A minibinder against a bacterial cyclic-nucleotide phosphodiesterase

The target was a 3',5'-cyclic-nucleotide phosphodiesterase from Gammaproteobacteria, possibly a single domain of it, and its partner was a two-helix minibinder of 73 residues.

Target sequence: MSQVTADALTAQVVAEYLYEHPDFFQHHPHLVERLALPTQTGAVSLAHVQLARQRQRIDSLEEEITALMSLAANNDRTFHEFMDLQEQILKCSSLQAVLHAIEAKARELNLRAYVRLLQRHDEKYGLASEDWQRFATNHFNGKSAYLGRLRQADRQRLLGDRPAPEMGSYVVLPLQRQAPLGILAFASEDGGHFQPSMDTLFLRHLALVLAHLIETLPWQSHDEERRTHPAS

Starting binder sequence: MEELIRLIMAAFGRYRVADQNHKHTFRALAQLRLAGGDEQEIRDLEELIREFAREMRDIRREIEELLARMERA

Here is the predicted structure of the unmutated complex.
């Protein structure tokens, strides 16, 4: 065997002592500074081995914390996506384009969007004044949004014959300026997605922007009118 | 109305940055606690987290005020 045995035995004794005294370097901080110099030459110290093991534990716990935070803070992705939507709809030149953008974004988020307007009378976007008034009286009552499940009757009255999840959750926001204009709603197949404690700040902003656009944009742009009306 | 919308969108942007800083600092605190880190460093990160939370709350209040102005416009 080699000369390494005498130095290895001394190193082994030191290693055993440090293993039995995990707080040793808390009492000897100047030694920690000197330990950093051997790592410049490629040597590996006990402190660095322990740091590497703790980094692995930290990485594993960070993955668990990230997964738990992702489950608890699913709203972070939704917040980012709805901010992008608001920038997009402000560039639209027609209300139809705005509504299509809202529906498309909702699909990207695995949600269904419903915009129902008092000024429309078609099956997709129209809403009867009495249906609006009934829902507002029962569920808004001075609040800026409804969050939760919807009874079948409310789904049928507000959303028409559009598919709507039975066991899902909903957020319904009034669209109004000086007077009521309609509703903006989102639905999730997950019954726990839209809970009453959910932060609705950016959805309320989206509803106010949409209410403004309802009053200021034509239903179709001039280009859209030309495509849908075959002669000048 | 367009100026109010711009102000709110800028405030949402600032809120996003504060939220990212809050999450990054929270993650750093978790790492420090697992490493058995110094108690003063832990307290410093806890204070920084509270500062970002205060910033987020202040931006939220600003947005609420702007939304109220939009409702009146």
């Amino acid at each position: 065997m080699s000369q390494v045995t005498a130095d290895a035995l001394t190193a082994q004794v030191v290693a055993e002592y440090l293993y039995e005294h995990p707080d040793f370097f808390q009492h000897h901080p100047h030694l920690v500074e000197r330990l950093a110099l051997p790592t410049q030459t490629g040597a590996v110290s006990l402190a660095h081995v322990q740091l590497a093991r703790q980094r692995q534990r930290i990485d594993s716990l960070e993955e668990e914390i990230t997964a738990l935070m992702s489950l608890a803070a699913n709203n972070d992705r939704t917040f980012h996506e709805f901010m992008d939507l608001q920038e997009q709809i402000l560039k639209c030149s027609s209300l139809q384009a705005v509504l299509h953008a809202i529906e498309a974004k909702a699909r990207e988020l695995n949600l269904r969007a419903y915009v129902r307007l008092l000024q429309r009378h078609d099956e997709k976007y129209g809403l009867a004044s009495e249906d609006w008034q009934r829902f507002a009286t029962n569920h808004f009552n001075g609040k800026s949004a409804y969050l939760g499940r919807l009874r079948q009757a409310d789904r049928q009255r507000l959303l028409g014959d559009r598919p709507a999840p039975e066991m899902g959750s909903y957020v319904v926001l009034p669209l109004q300026r000086q007077a009521p204009l309609g509703i903006l709603a989102f639905a999730s197949e997950d019954g726990g997605h839209f809970q009453p404690s959910m932060d609705t700040l950016f959805l309320r902003h989206l509803a106010l922007v949409l209410a403004h656009l309802i009053e200021t944009l034509p239903w179709q742009s001039h280009d859209e009118e030309r495509r849908t009306h075959p002669a000048s | 109305m367009e100026e109010l919308i711009r102000l709110i969108m800028a405030a949402f942007g600032r809120y996003r940055v504060a939220d990212q800083n809050h999450k990054h600092t929270f993650r750093a605190l978790a790492q420090l606690r697992l490493a058995g880190g110094d108690e003063q460093e832990i307290r410093d990160l806890e204070e920084l987290i509270r500062e970002f939370a205060r910033e987020m709350r202040d931006i939220r209040r600003e947005i609420e005020e702007l939304l109220a102005r939009m409702e009146r416009a």

The site on the target was mostly helical. One stretch, from Arg57 to Leu90, mixed nonpolar side chains with polar ones such as Asn75 and Asp76. Another ran from Leu201 to His212, and loops contributed Arg177, Gln178 and Asp199.

All structures and binding effects were computed, not measured. Each design introduced swaps into the working design, meaning the best binder so far, and was compared with it.

Swapping Tyr15 to Val and Glu71 to Tyr was predicted to leave binding about the same. Val15 gave up the tyrosine's contact with target Phe79, while Tyr71 only grazed target Gln176, Arg177 and Leu208, the last of which Glu71 had rested against. Neither original side chain seemed essential, and the starting binder remained the working design.

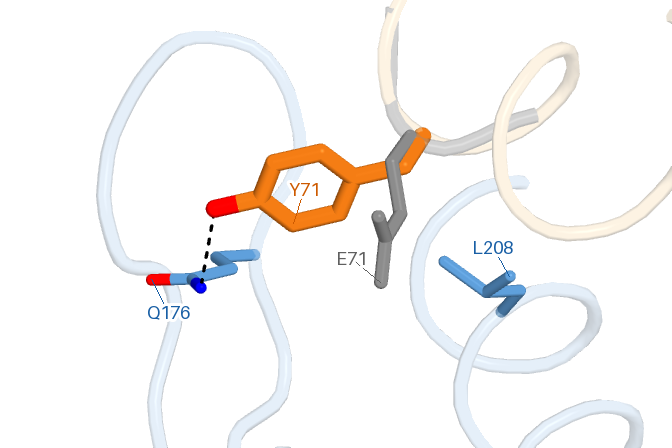
Glu71 to Tyr near target Gln176 and Leu208, with the old binder laid onto the new pose, the old side chain gray, the new one orange and target residues blue. Only one of the repeated predictions is pictured each time, with dashes for its possible hydrogen bonds; the text goes by what most predictions agree on, which may be fewer bonds.

Gln31 to Leu was predicted to be neutral and was not kept. Neither side chain made steady contact with the target. Elsewhere, the salt bridge from binder Lys23 to target Asp76 disappeared and some nonpolar contacts formed, with no evident net effect.

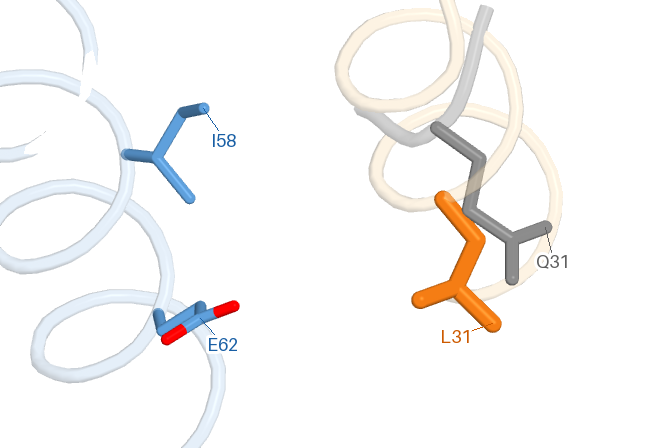
Gln31 to Leu, shown with target Ile58 and Glu62.

Together, Lys23 to Ile and Phe26 to Arg were predicted to improve binding. Position 23 traded its salt bridge with target Asp76 for a seat among target Leu68, Leu71 and Ala72, a nonpolar patch that plausibly suited a branched hydrocarbon. Position 26 moved from target Met69 to Leu68. Binder Arg16 took over the pairing with target Asp76, and binder Asp19 no longer lay close to that like charge. Neither swap could be credited alone, and both entered the working design.

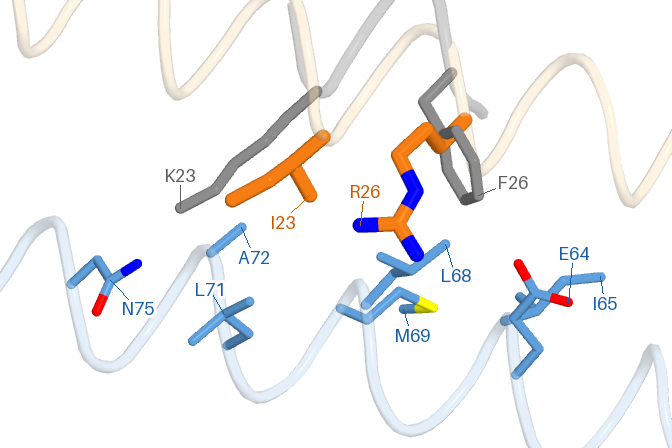
Lys23 to Ile and Phe26 to Arg, with target residues including Leu68, Met69, Leu71 and Ala72.

The swap of Phe12 to Tyr was predicted to impair binding and was dropped. Phenylalanine had lain against target Leu201, Phe202 and His205, whereas tyrosine met target Met83 and Phe202 in a shifted pose. The added hydroxyl may have been hard to accommodate on this largely nonpolar surface.

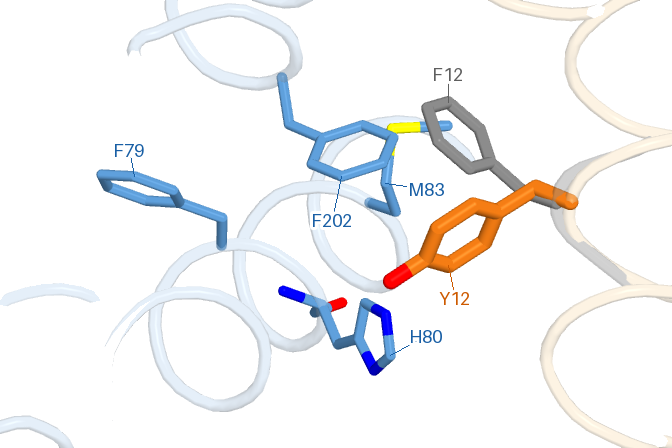
Phe12 to Tyr in overlaid poses, with target Phe79, His80, Met83 and Phe202.

A design combining Met1 to Tyr, Ile8 to Asn and Met9 to Val was predicted to be tolerated. Tyr1 retained contact with target His212, reached target Arg177 and hydrogen-bonded to the backbone of target Leu208. Asn8 added a hydrogen bond to the existing contact with target His205, and position 9 moved from target Met83 to Gln86. Losses elsewhere, including binder Arg16's salt bridge, may have offset the gains. The swaps were not retained.

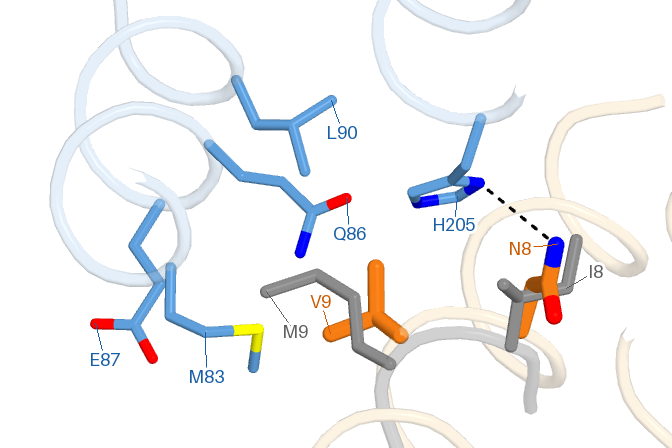
Met9 to Val and Ile8 to Asn, with target Met83, Gln86, Glu87, Leu90 and His205.

For Arg16 to Gln, predicted binding was essentially unchanged. The pose shifted, and glutamine replaced the salt bridge with hydrogen bonds to target Asp76 and His80 while staying against target Phe79. A neutral hydrogen-bond donor apparently sufficed here, although the working design kept its arginine.

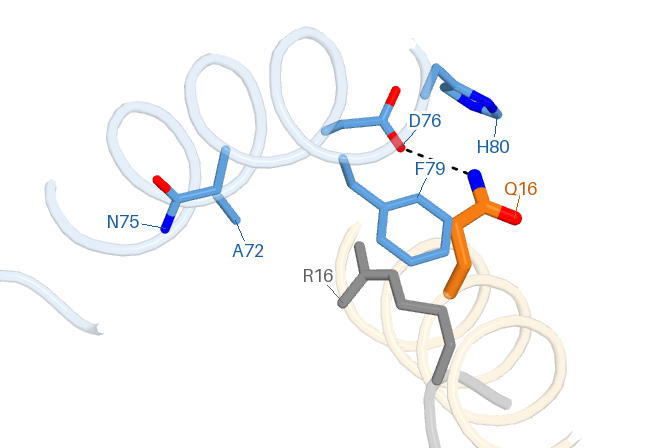
Arg16 to Gln, with target residues including Asp76, Phe79 and His80.

Ile23 to Trp with Glu64 to Lys was predicted to be damaging. Trp23 hydrogen-bonded to the backbone of target Leu68 and exchanged contact with target Leu71 for Met69. Lys64 lost the glutamate's salt bridge to target Arg204. Either the bulky ring or the reversed charge could have been responsible, and both were discarded.

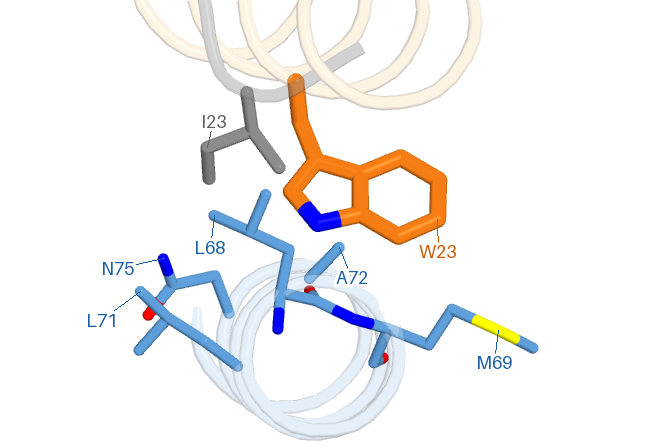
Ile23 to Trp, with target Leu68, Met69, Leu71, Ala72 and Asn75.

The swaps Met9 to Asn, Ile23 to Ser and Glu64 to Ser were predicted to impair binding severely. In a shifted pose, Asn9 left target Met83 to hydrogen-bond with target His205, Ser23 lost hold of the nonpolar patch, and Ser64 forfeited the bridge to target Arg204. Small polar side chains probably could not replace the lost packing and charge pairing. None was kept.

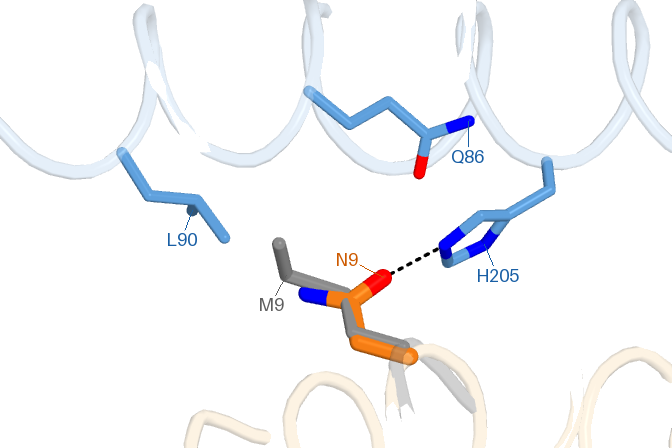
Met9 to Asn in overlaid poses, with target Gln86, Leu90 and His205.

Leu67 to Met was predicted to improve binding greatly. Leucine had touched target His205 and Leu208; methionine kept both and also reached target Leu201 and Arg204. Its longer, flexible chain probably fitted this helical face more fully. Binder Met70 also gained contact with target Val209, and Met67 joined the working design.

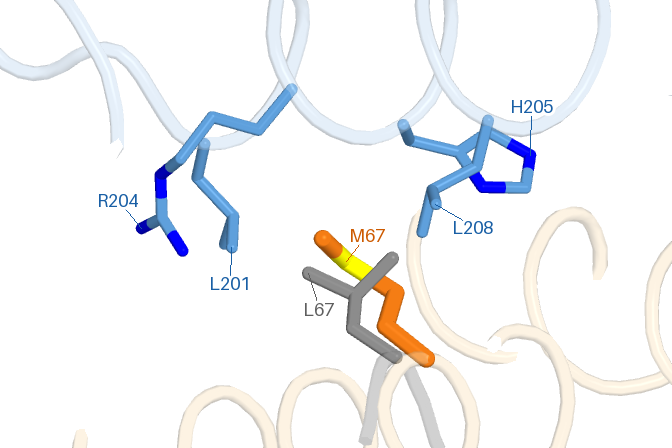
Leu67 to Met, with target Leu201, Arg204, His205 and Leu208.

Combining Glu2 to Arg, Arg16 to Glu and Ala73 to Gly was predicted to be damaging. The pose shifted, and position 2, formerly skimming target His212, hydrogen-bonded to the backbone of target Leu90. Glu16, however, put a negative charge beside target Asp76 in place of a salt bridge, and Gly73 lost a backbone hydrogen bond to target Arg177. Repulsion was a plausible contributor, and the design was set aside.

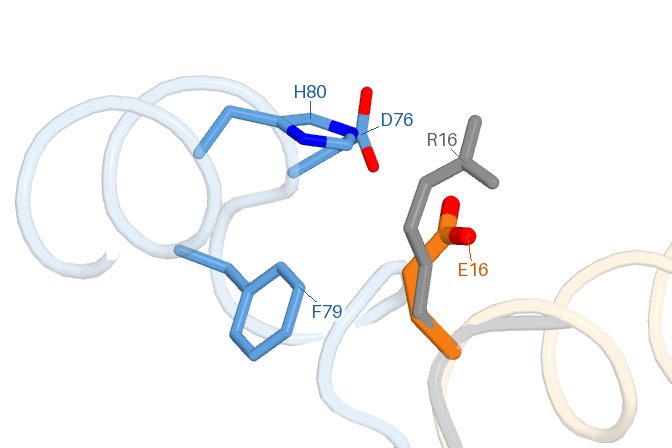
Arg16 to Glu in overlaid poses, with target Asp76, Phe79 and His80.

Arg16 to Val and Ile23 to Phe, made together, were predicted to impair binding and were not adopted. Valine preserved contact with target Phe79 and His80 but offered target Asp76 no polar partner. Phe23 lay against target Ala72 and Ala73 in an altered pose, away from target Leu68 and Leu71, suggesting a poor fit for the ring.

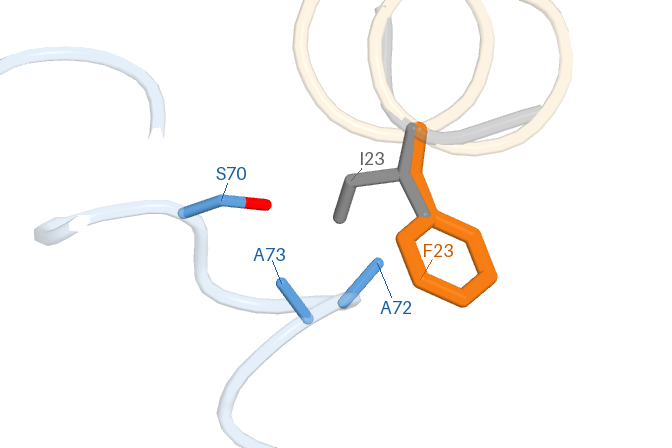
Ile23 to Phe in overlaid poses, with target Ser70, Ala72 and Ala73.

The pair Leu34 to Ala and Ala73 to Gln was predicted to be damaging. Ala34 lost the leucine's contacts with target Ile58 and Leu61, and Gln73 merely brushed target Arg177 and Gln178, without the earlier backbone hydrogen bond. Either loss might have driven the accompanying change of pose. The working design stood.

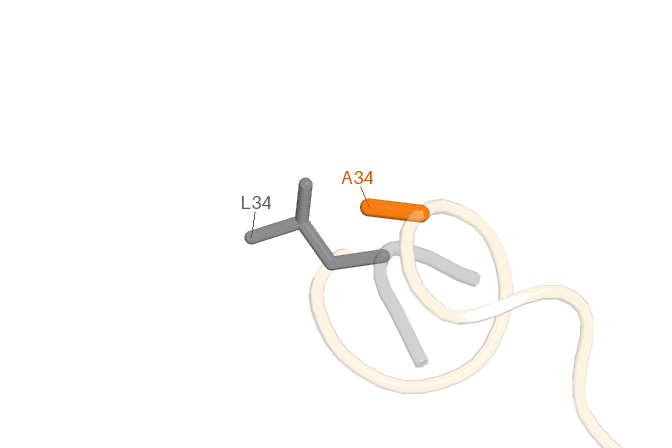
Leu34 to Ala in overlaid poses, with no target residue near enough to be drawn.

Glu71 to His was predicted to be tolerated, with no clear gain, and was not carried forward. Histidine stayed against target Leu208, added contacts with target Gln176 and Arg177, and bonded to the latter through its own backbone. The contacts did not explain the lack of benefit.

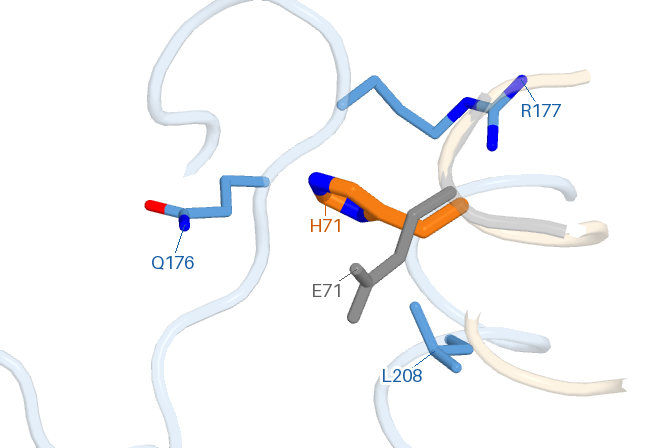
Glu71 to His, with target Gln176, Arg177 and Leu208.

Swapping Ile8 to Phe and Arg16 to Gly was predicted to be highly damaging. Phe8 kept contact with target His205 and added target Phe82, but Gly16 lost target Asp76 and His80 and scarcely reached target Phe79. Glycine also tends to destabilize helices, making it the likelier cause, though it was not tested alone. Both swaps were dropped.

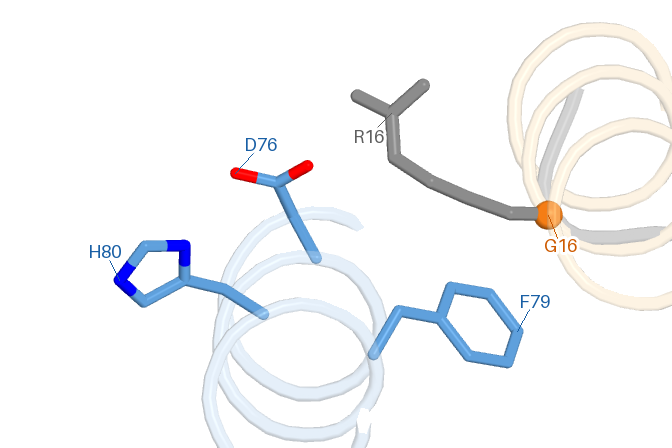
Arg16 to Gly, with target Asp76, Phe79 and His80.

On its own, Ile23 to His was predicted to impair binding. Histidine made no lasting contact where isoleucine had engaged target Leu68, Leu71 and Ala72. The pose moved, and hydrogen bonds from binder Asp19 and Gln20 to the target disappeared. This supported a preference for an aliphatic side chain, and Ile23 stayed.

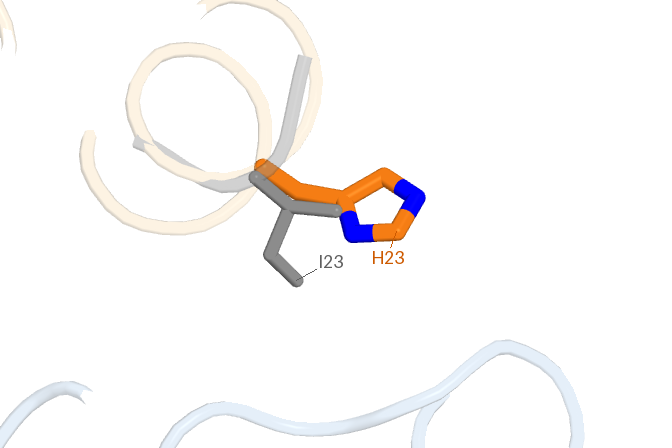
Ile23 to His in overlaid poses, with no target residue near enough to be drawn.

A design with Arg16 to His, His24 to Arg and Arg27 to Ile was predicted to be advantageous. His16 hydrogen-bonded to target Asp76 in place of the salt bridge and kept contact with target Phe79, though not His80. Position 24 lost its faint contact with target Ala72. Ile27 met target Leu68 and Met69 as arginine had, perhaps matching their nonpolar character better. The contributions could not be separated, and all three swaps were kept.

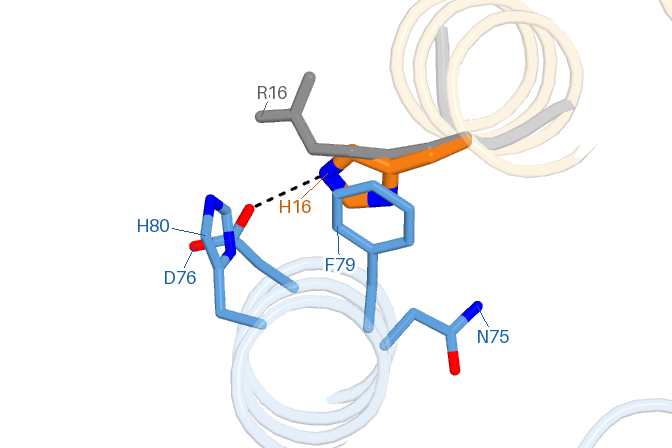
Arg16 to His, with target Asn75, Asp76, Phe79 and His80.

That design was the best overall and was predicted to bind far better than the starting binder, from which it differed by His16, Ile23, Arg24, Arg26, Ile27 and Met67. Its interface was modelled with confidence.

Final binder sequence: MEELIRLIMAAFGRYHVADQNHIRTRIALAQLRLAGGDEQEIRDLEELIREFAREMRDIRREIEELMARMERA

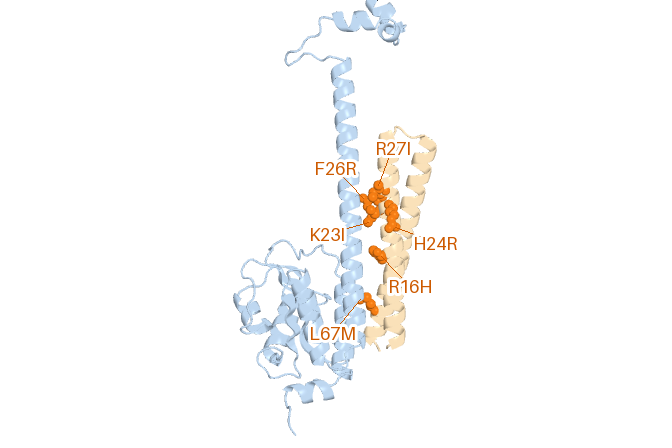
The whole final complex, with the target pale blue, the binder pale orange and side chains that differ from the start as orange spheres.

Against this target, the predictions favored well-fitted nonpolar side chains along both binder helices. The clearest cases were Met67 across the target's Leu201 to Leu208 face, Phe12 beside target Phe202, and Ile23 among target Leu68, Leu71 and Ala72. Binder position 16 appeared to need a hydrogen-bond donor for target Asp76, charged or not. Binder Ile27 and Leu34 on nonpolar surface, Glu64 opposite target Arg204 and Ala73 near target Arg177 had support only from combined swaps, whereas binder positions 15, 31 and 71 accepted the changes tried. The predictions disfavored tyrosine at binder position 12 and histidine at 23. Less directly, they argued against serine or large aromatic rings at 23, glutamate, valine or glycine at 16, and removal of the negative charge at 64.